Mutations in a minibinder against ribosomal protein uS7

A phenylalanine two positions from the end of the target chain lay at the centre of an unusually aromatic site. The target was small ribosomal subunit protein uS7 from Chloroherpeton thalassium, and the binder was a 63-residue miniprotein with two helices joined by a loop. All structures and binding effects described here were inferred by computation, and none was observed in an experiment.

Target sequence: MRRKAASKRLTLTDQRFNDEIIYRLINAVMIDGKKSVATKVVYDAMDIVGEKSEESALDVFHKAMTNISPVVEVRGKRVGGATYQIPMEVRAERRVALALRWLKKYSESRSGKSMATRLAAEILDASNSQGSAVKKREEVHKMAEANKAFSHFRF

Starting binder sequence: DEKAEEMAYFKKQFENQMQGIIEAYEEQKAKNGSTDMSEEEFMKELEESYKAFQEFMKKYFAQ

A model of the two together, with the target as the first chain:
Amino acid sequence: MRRKAASKRLTLTDQRFNDEIIYRLINAVMIDGKKSVATKVVYDAMDIVGEKSEESALDVFHKAMTNISPVVEVRGKRVGGATYQIPMEVRAERRVALALRWLKKYSESRSGKSMATRLAAEILDASNSQGSAVKKREEVHKMAEANKAFSHFRF
Amino acid sequence: DEKAEEMAYFKKQFENQMQGIIEAYEEQKAKNGSTDMSEEEFMKELEESYKAFQEFMKKYFAQ
């Protein structure tokens, strides 16, 4: 497929976990189209997660993704010549996209030797409602709550 | 400290948004000679926004 195979309903999954979100994480980690390198990074990270948890690595990963996924965010709304921020519910597809983006970003920011080690640490922290990706979610939610004060204005 | 800086950030962001909303209202009035919301209704909505923000600040930064 190359590409814009519109109207497809097939869910793309990875080959080890048969999971759509793992497939998307591999793509998010991929650099220069090197899918096999990204796959090894993700699977090595999942091996580490499984070694350090009583739960399956996949269950820990999905718990982490849930804890990172935002449900509300602020969005700019234009009124006349001005733009102001109002809280908006985050659509389901965007929740996953943001969670994967933050998981990757804050894994890359961790100290540690390998990306696999850093990604595993962030996943484990997030599964326990800790870590920088979860903190980002809480910051986004706090900003949304602060701006509830403006959601009622209509011009 | 970090908490004080965060409080100041939210207060400044709120003030900026209030000013922007006021400017948008005044621009509409000047441009059209009227607005969708009366001045009395608009002032009441500003008061409600201020109260909502105070509750937010109390929730996150008070005792």

That phenylalanine, F153, belonged to the target's C-terminal tail (A149 to F155), which was flanked by a helix carrying K142, M143, E145 and A146 and by strands carrying V79, A82 and Y84. In the starting model, binder I21, F42 and L46 surrounded F153, while F14 and M18 lay against target F150. Binder Y9, F10, F56 and Y60 covered the target helix, where binder E6 and K59 formed salt bridges with K142 and E145, respectively. Each variant was built on and compared with the working design, the best one obtained up to that point.

1. Y9W/M37Q was likely an improvement. In the binder's first helix, W9 lay against target M143 as the tyrosine had, and its larger ring may have covered the flexible methionine more fully. In the loop, M37 had only grazed target R154, and Q37 grazed both R154 and F155. Elsewhere, binder A24 reached target V79 and F155, and binder E27 gained a hydrogen bond to the backbone of target G81, while binder E45 lost its side-chain bond to target H152. Neither mutation could be credited alone. The variant became the working design.

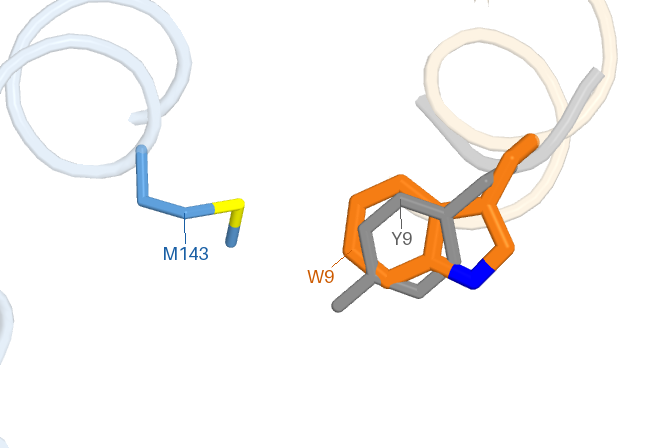
Binder mutation Y9W beside target M143, with the old side chain in gray, the new one in orange and target residues in blue. Throughout, dashed lines are the polar contacts of just the one model drawn; some don't hold up in repeat predictions, and the text doesn't count them.

2. Bearing E6L/Y60Q, the binder was predicted to bind far less strongly. Leucine could not replace the salt bridge between E6 and target K142, and made no steady contact. Y60, near the end of the second helix, had rested against target K142 and E145 and hydrogen-bonded to E145, whereas Q60 merely brushed K142. Binder K59 also lost its packing against E145. Both mutations thus weakened the hold on the same charged patch, which probably explained the decline. The working design was unchanged.

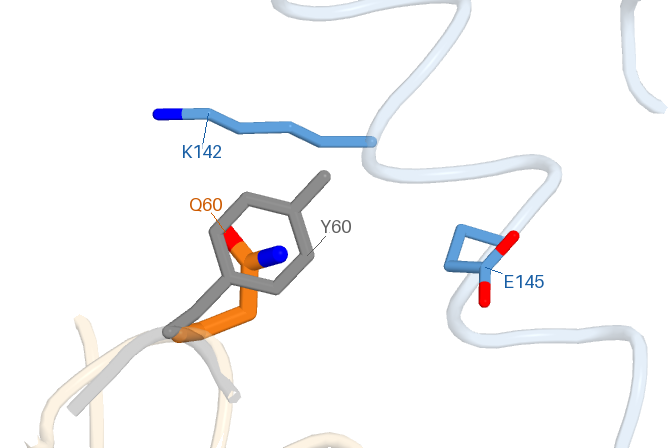
Binder mutation Y60Q with target K142 and E145.

3. With E6L/F10H, predicted binding fell sharply. No reliable complex was obtained, so only the former contacts could be examined. Besides removing the charge that paired with target K142, the variant replaced a first-helix phenylalanine that had lain across target K142, M143 and A146. Histidine is smaller and more polar, and may have suited that largely nonpolar surface poorly. The variant was discarded.

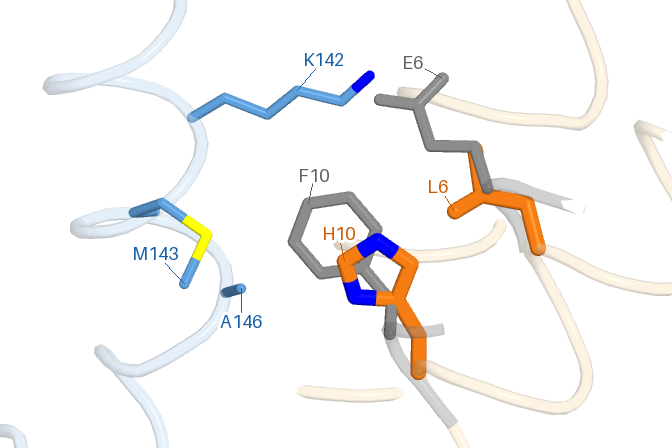
Binder mutations F10H and E6L with target K142, M143 and A146.

4. E6L/K59R was likely a large setback. The model could not place this binder with any certainty. K59, in the second helix, had formed a salt bridge with target E145, and arginine could in principle have done the same, though with a bulkier, flatter end group. The loss of the E6 pairing with target K142 was the more obvious chemical cost, but the two effects were not separated. Neither mutation was kept.

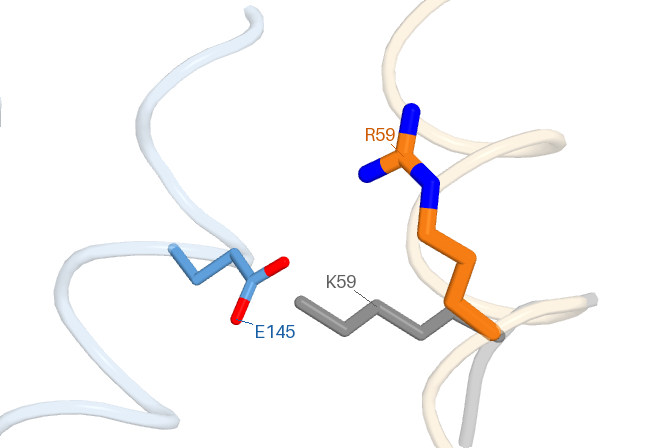
Binder mutation K59R near target E145, with the variant superimposed on the earlier design's pose.

5. Carrying F42H/E45Q, the binder was expected to bind much more weakly, and it had no dependable binding pose. Both positions were in the second helix, facing the target's tail. F42 had contacted target F153 and F155, and E45 had lain against H152 and F153, with a backbone hydrogen bond involving H152. A polar histidine among the phenylalanines was a plausible liability, although a cost from the glutamine could not be excluded. The working design was retained.

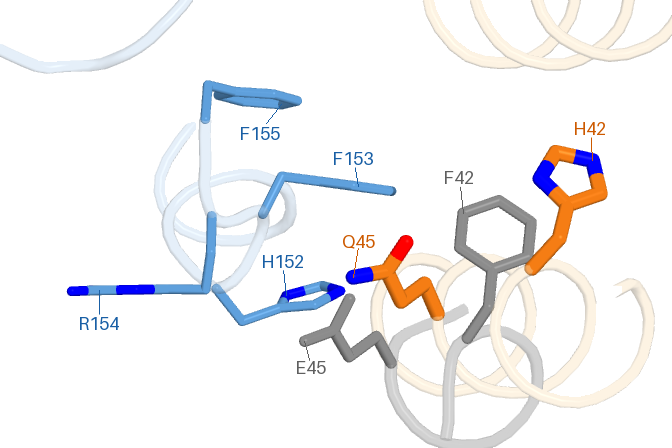
Binder mutations E45Q and F42H with target H152, F153, R154 and F155.

6. Under F10Y/F14Y/E45S, predicted binding went up. Y10 preserved the contacts with target K142, M143 and A146, and Y14 kept target F150 while adding A149. Both tyrosines therefore retained the aromatic surface of the first helix. The short S45 hydrogen-bonded to the backbone of target H152 and stayed against H152 and F153, perhaps letting the tail sit closer. Binder M18 also reached F153, and backbone hydrogen bonds linked binder G20 to target Y84 and binder D36 to target R154. In exchange, binder A24 lost V79 and F155, and binder Y25 lost F155. All three mutations were carried forward, with their individual contributions unresolved.

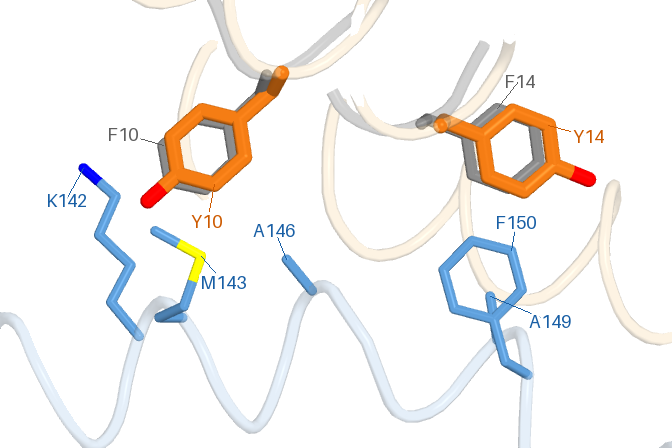
Binder mutations F10Y and F14Y with target K142, M143, A146, A149 and F150.

7. D36E/A52D was likely a gain. In the loop, the longer E36 exchanged a backbone hydrogen bond with target R154 for packing against R154 and F155. In the second helix, A52 had touched only target A149, whereas D52 also contacted K148 and hydrogen-bonded to H152. Binder E48 gained a hydrogen bond to H152 as well, and binder A24 returned to F155. Acidic side chains plausibly suited this stretch of the target, with its lysine, histidine and arginine. This variant became the working design.

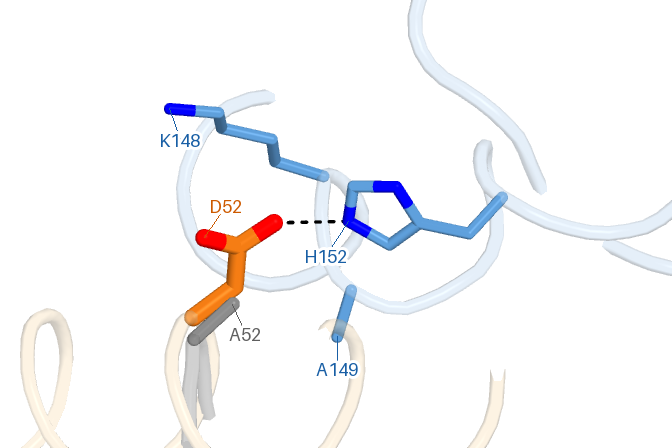
Binder mutation A52D with target K148, A149 and H152.

8. With Q13N/Y25H/S45A in place, the binder was predicted to bind far more weakly, and no trustworthy complex emerged. In the first helix, Q13 had made no steady target contact, and Y25 had lain against target F155. Histidine offered F155 a smaller, more polar ring, while alanine at 45 lacked the hydroxyl that could bond to the backbone of target H152. Asparagine also favors helices less than glutamine does. Any of these effects could have contributed, and the variant was dropped.

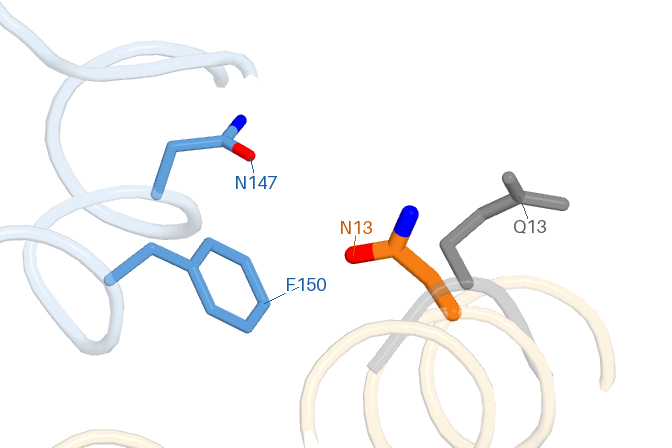
Binder mutation Q13N near target N147 and F150, with the variant superimposed on the earlier design's pose.

9. Computed binding with Y10A/F53M dropped steeply. A10 held none of the tyrosine's contacts with target K142, M143 and A146. Neighbouring binder W9 also lost M143, and binder Q17 lost its hydrogen bond to target N147. In the second helix, M53 skimmed target A149 just as F53 had. The pattern suggested that the ring at position 10 supported this end of the interface, although F53M might also have disturbed the binder's own core. The working design stood.

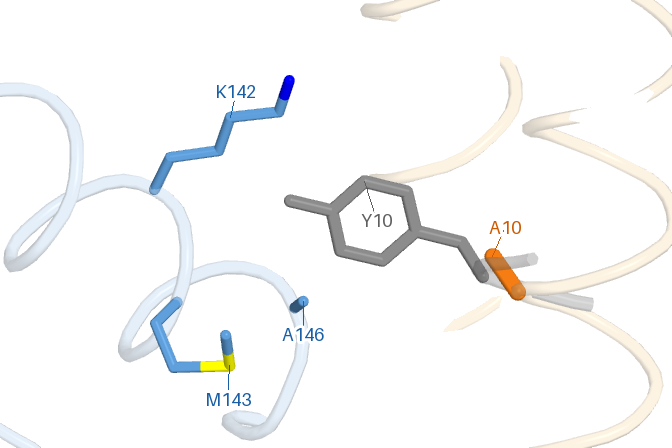
Binder mutation Y10A with target K142, M143 and A146.

10. E6L/F42I was likely a setback. L6 again gave up the salt bridge to target K142. I42 remained against target F153 and added F155, so an aliphatic side chain could still reach the tail. Binder Q28 gained target V79 and F155, and binder E27 bonded to the G81 backbone, but binder Y10, Y14 and M18 lost K142, A149 and F150, respectively. The first helix appeared to have shifted toward the strands at the expense of its other contacts. The variant was not adopted.

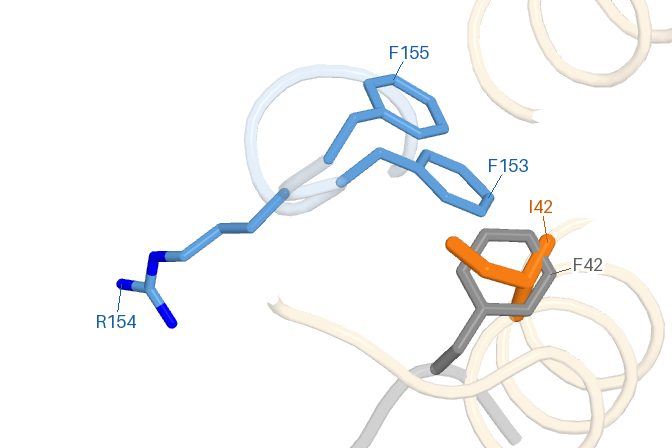
Binder mutation F42I with target F153, R154 and F155.

11. Bearing E6A/Y14F, the binder was modelled as binding less strongly. F14 contacted target A149 and F150 just as the tyrosine had, whereas A6 lost the salt bridge to target K142 and made no steady contact. This pointed to the missing acid as the likelier cause, although a role for the Y14 hydroxyl was not ruled out. E6 and Y14 were retained.

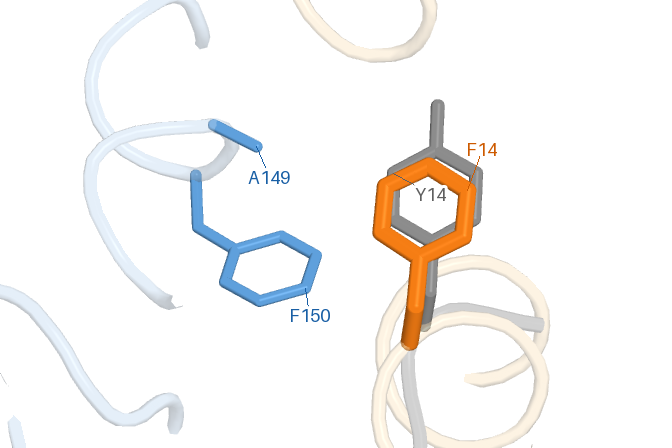
Binder mutation Y14F with target A149 and F150.

12. With Q17S/G20I, predicted binding rose. Q17 had contacted target Y84 and F150 and hydrogen-bonded to N147 and the Q85 backbone, but S17 kept only F150. One turn along the first helix, G20 had made no steady contact, and I20 now lay against target A82 and Y84. New nonpolar contact with the strand, perhaps helped by replacing a flexible glycine within a helix, apparently outweighed the lost hydrogen bonds. The mutations were tested only as a pair, and both entered the working design.

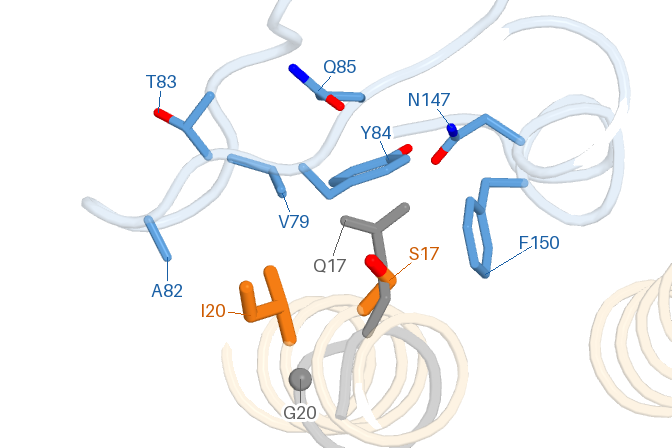
Binder mutations Q17S and G20I with target V79, A82, T83, Y84, Q85, N147 and F150.

13. A24G/D52E was likely a wash. In the first helix, G24 kept only a faint touch on target V79 and F155, which the alanine methyl had contacted. E52 preserved the aspartate's contacts with target K148 and A149 and its hydrogen bond to H152, and also lay against the histidine. Binder K59 gained packing with target E145, while binder Y14 lost A149. Small gains and losses may have cancelled, and the working design was left as it was.

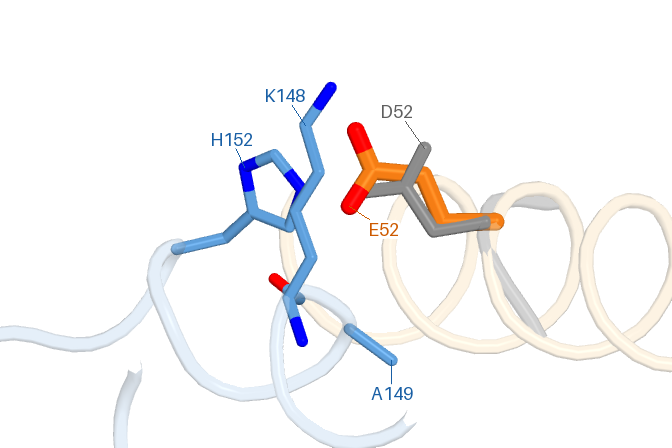
Binder mutation D52E with target K148, A149 and H152.

14. Carrying Q37N/E41L, the binder was predicted to bind much less strongly, with no credible pose. Loop residue Q37 had by this stage settled against target F153 and R154 and bonded to the R154 backbone, while E41, in the second helix, formed a salt bridge with R154. Asparagine shortened the reach of the former and leucine removed the charge of the latter, probably loosening the hold on the arginine from both sides. The variant was discarded.

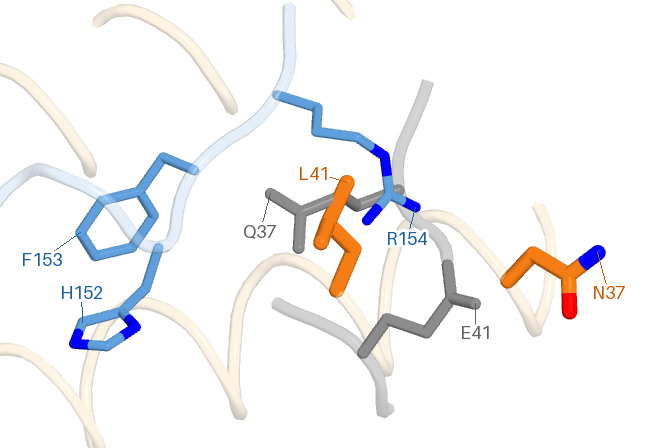
Binder mutations Q37N and E41L with target H152, F153 and R154, with the variant superimposed on the earlier design's pose.

15. Expected binding with E41R/F56Y declined greatly, and the binder's placement was uncertain. R41 put a positive charge where glutamate had paired with target R154, which would favor repulsion. F56, in the second helix, had lain across target K142, E145 and A146, and an added hydroxyl might have been hard to accommodate there. The charge reversal was the simpler explanation, but it was not isolated. Neither mutation was kept.

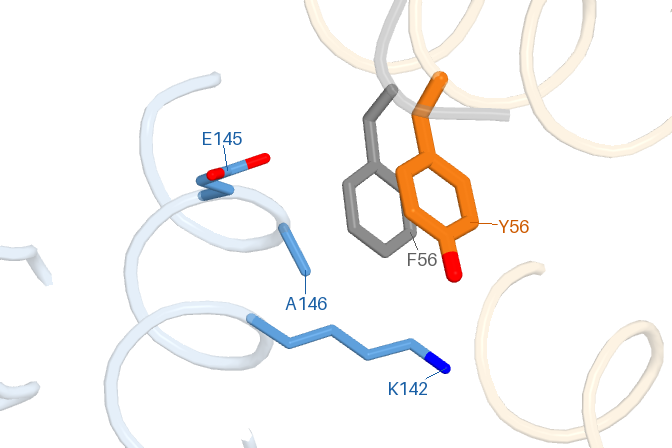
Binder mutation F56Y with target K142, E145 and A146, with the variant superimposed on the earlier design's pose.

16. E6D/S49F was likely a major setback, and it yielded no reliable complex. D6 kept the negative charge but may have been too short to reach target K142. S49, in the second helix, had fitted against target A149 and F153 and hydrogen-bonded to the A149 backbone. Phenylalanine could not make that side-chain bond and probably crowded the tail. The working design was unchanged.

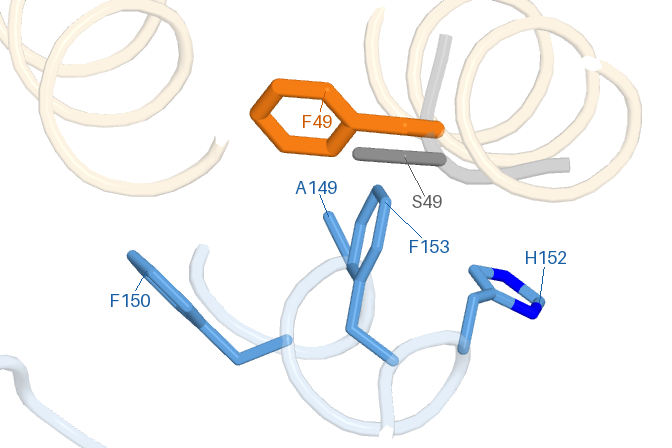
Binder mutation S49F with target A149, F150, H152 and F153.

17. With I21W/Q28M in the first helix, the binder was predicted to bind far less strongly. W21 kept the isoleucine's contacts with target Y84, F150, F153 and F155 and added V79, while M28 lost the glutamine's slight touch on F155. However, binder I20 lost target A82, binder A24 lost V79, and binder D52 exchanged packing on K148 for H152. The bulky indole may have displaced its neighbours, though the contacts did not fully explain so large a decline. The variant was not adopted.

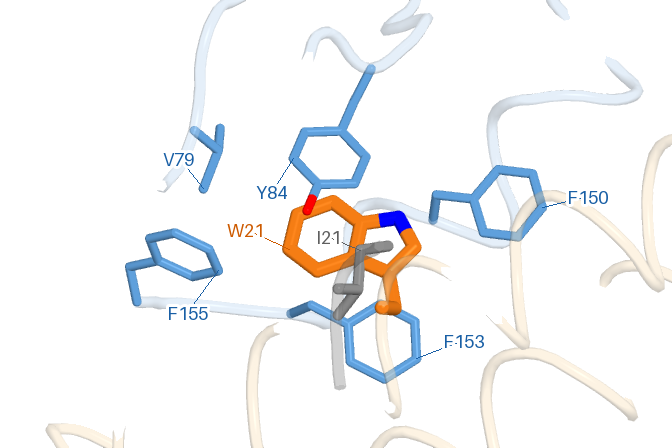
Binder mutation I21W with target V79, Y84, F150, F153 and F155.

18. Under Q28F/L46S/K59I, predicted binding fell markedly, and the model settled on no dependable pose. Q28 had been marginal to target F155, so the effect of a ring there was unclear. In the second helix, serine replaced the nonpolar L46 that had lain against target F153, and isoleucine removed the charge with which K59 paired with target E145. Either loss could have been costly. None of these mutations was kept.

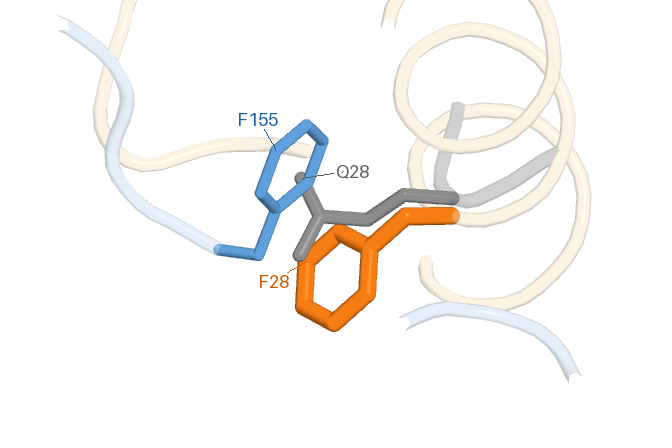
Binder mutation Q28F near target F155, with the variant superimposed on the earlier design's pose.

The best design overall was variant 12, which carried Y9W/F10Y/F14Y/Q17S/G20I/D36E/M37Q/E45S/A52D. It was predicted to bind far more strongly than the starting design, and its interface was modelled with confidence.

Final binder sequence: DEKAEEMAWYKKQYENSMQIIIEAYEEQKAKNGSTEQSEEEFMKSLEESYKDFQEFMKKYFAQ

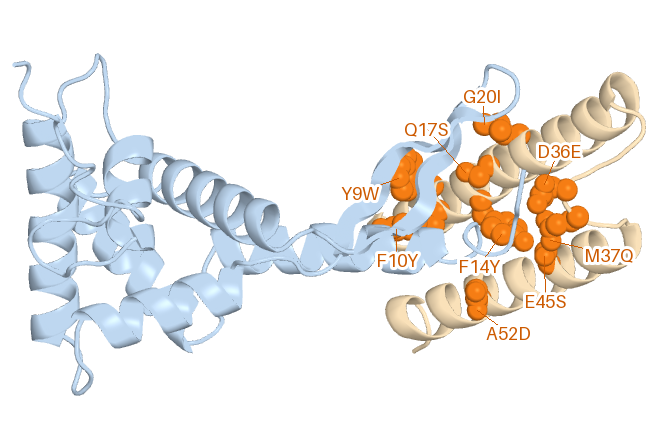
The whole final complex, with the target in pale blue, the binder in pale orange and the side chains that differ from the start shown as orange spheres.

Because mutations were always made in combination, the preferences at single positions remained inferences. The predictions favored a nonpolar surface around the target's aromatic residues, with binder M18, I21, F42 and L46 enclosing F153, Y14 against F150, and I20 extending onto A82 and Y84. On the target helix they favored aromatic rings at binder positions 9, 10, 56 and 60. Around these patches they favored complementary charges, namely binder E6 for target K142, K59 for E145 and E41 for R154, and either aspartate or glutamate at 52 beside K148 and H152. The backbone of the target's tail was well served by hydrogen bonds from the small S45 and S49 and from loop residue Q37.

The predictions disfavored variants that removed or reversed those charges, shrank the rings at 10 or 60, put polar side chains at 42 or 46, or added bulk at 21 or 49. Overall, they favored a binder with closely fitted nonpolar side chains over the target's phenylalanines, small hydrogen-bonding residues along its tail, and salt bridges at both ends of the site.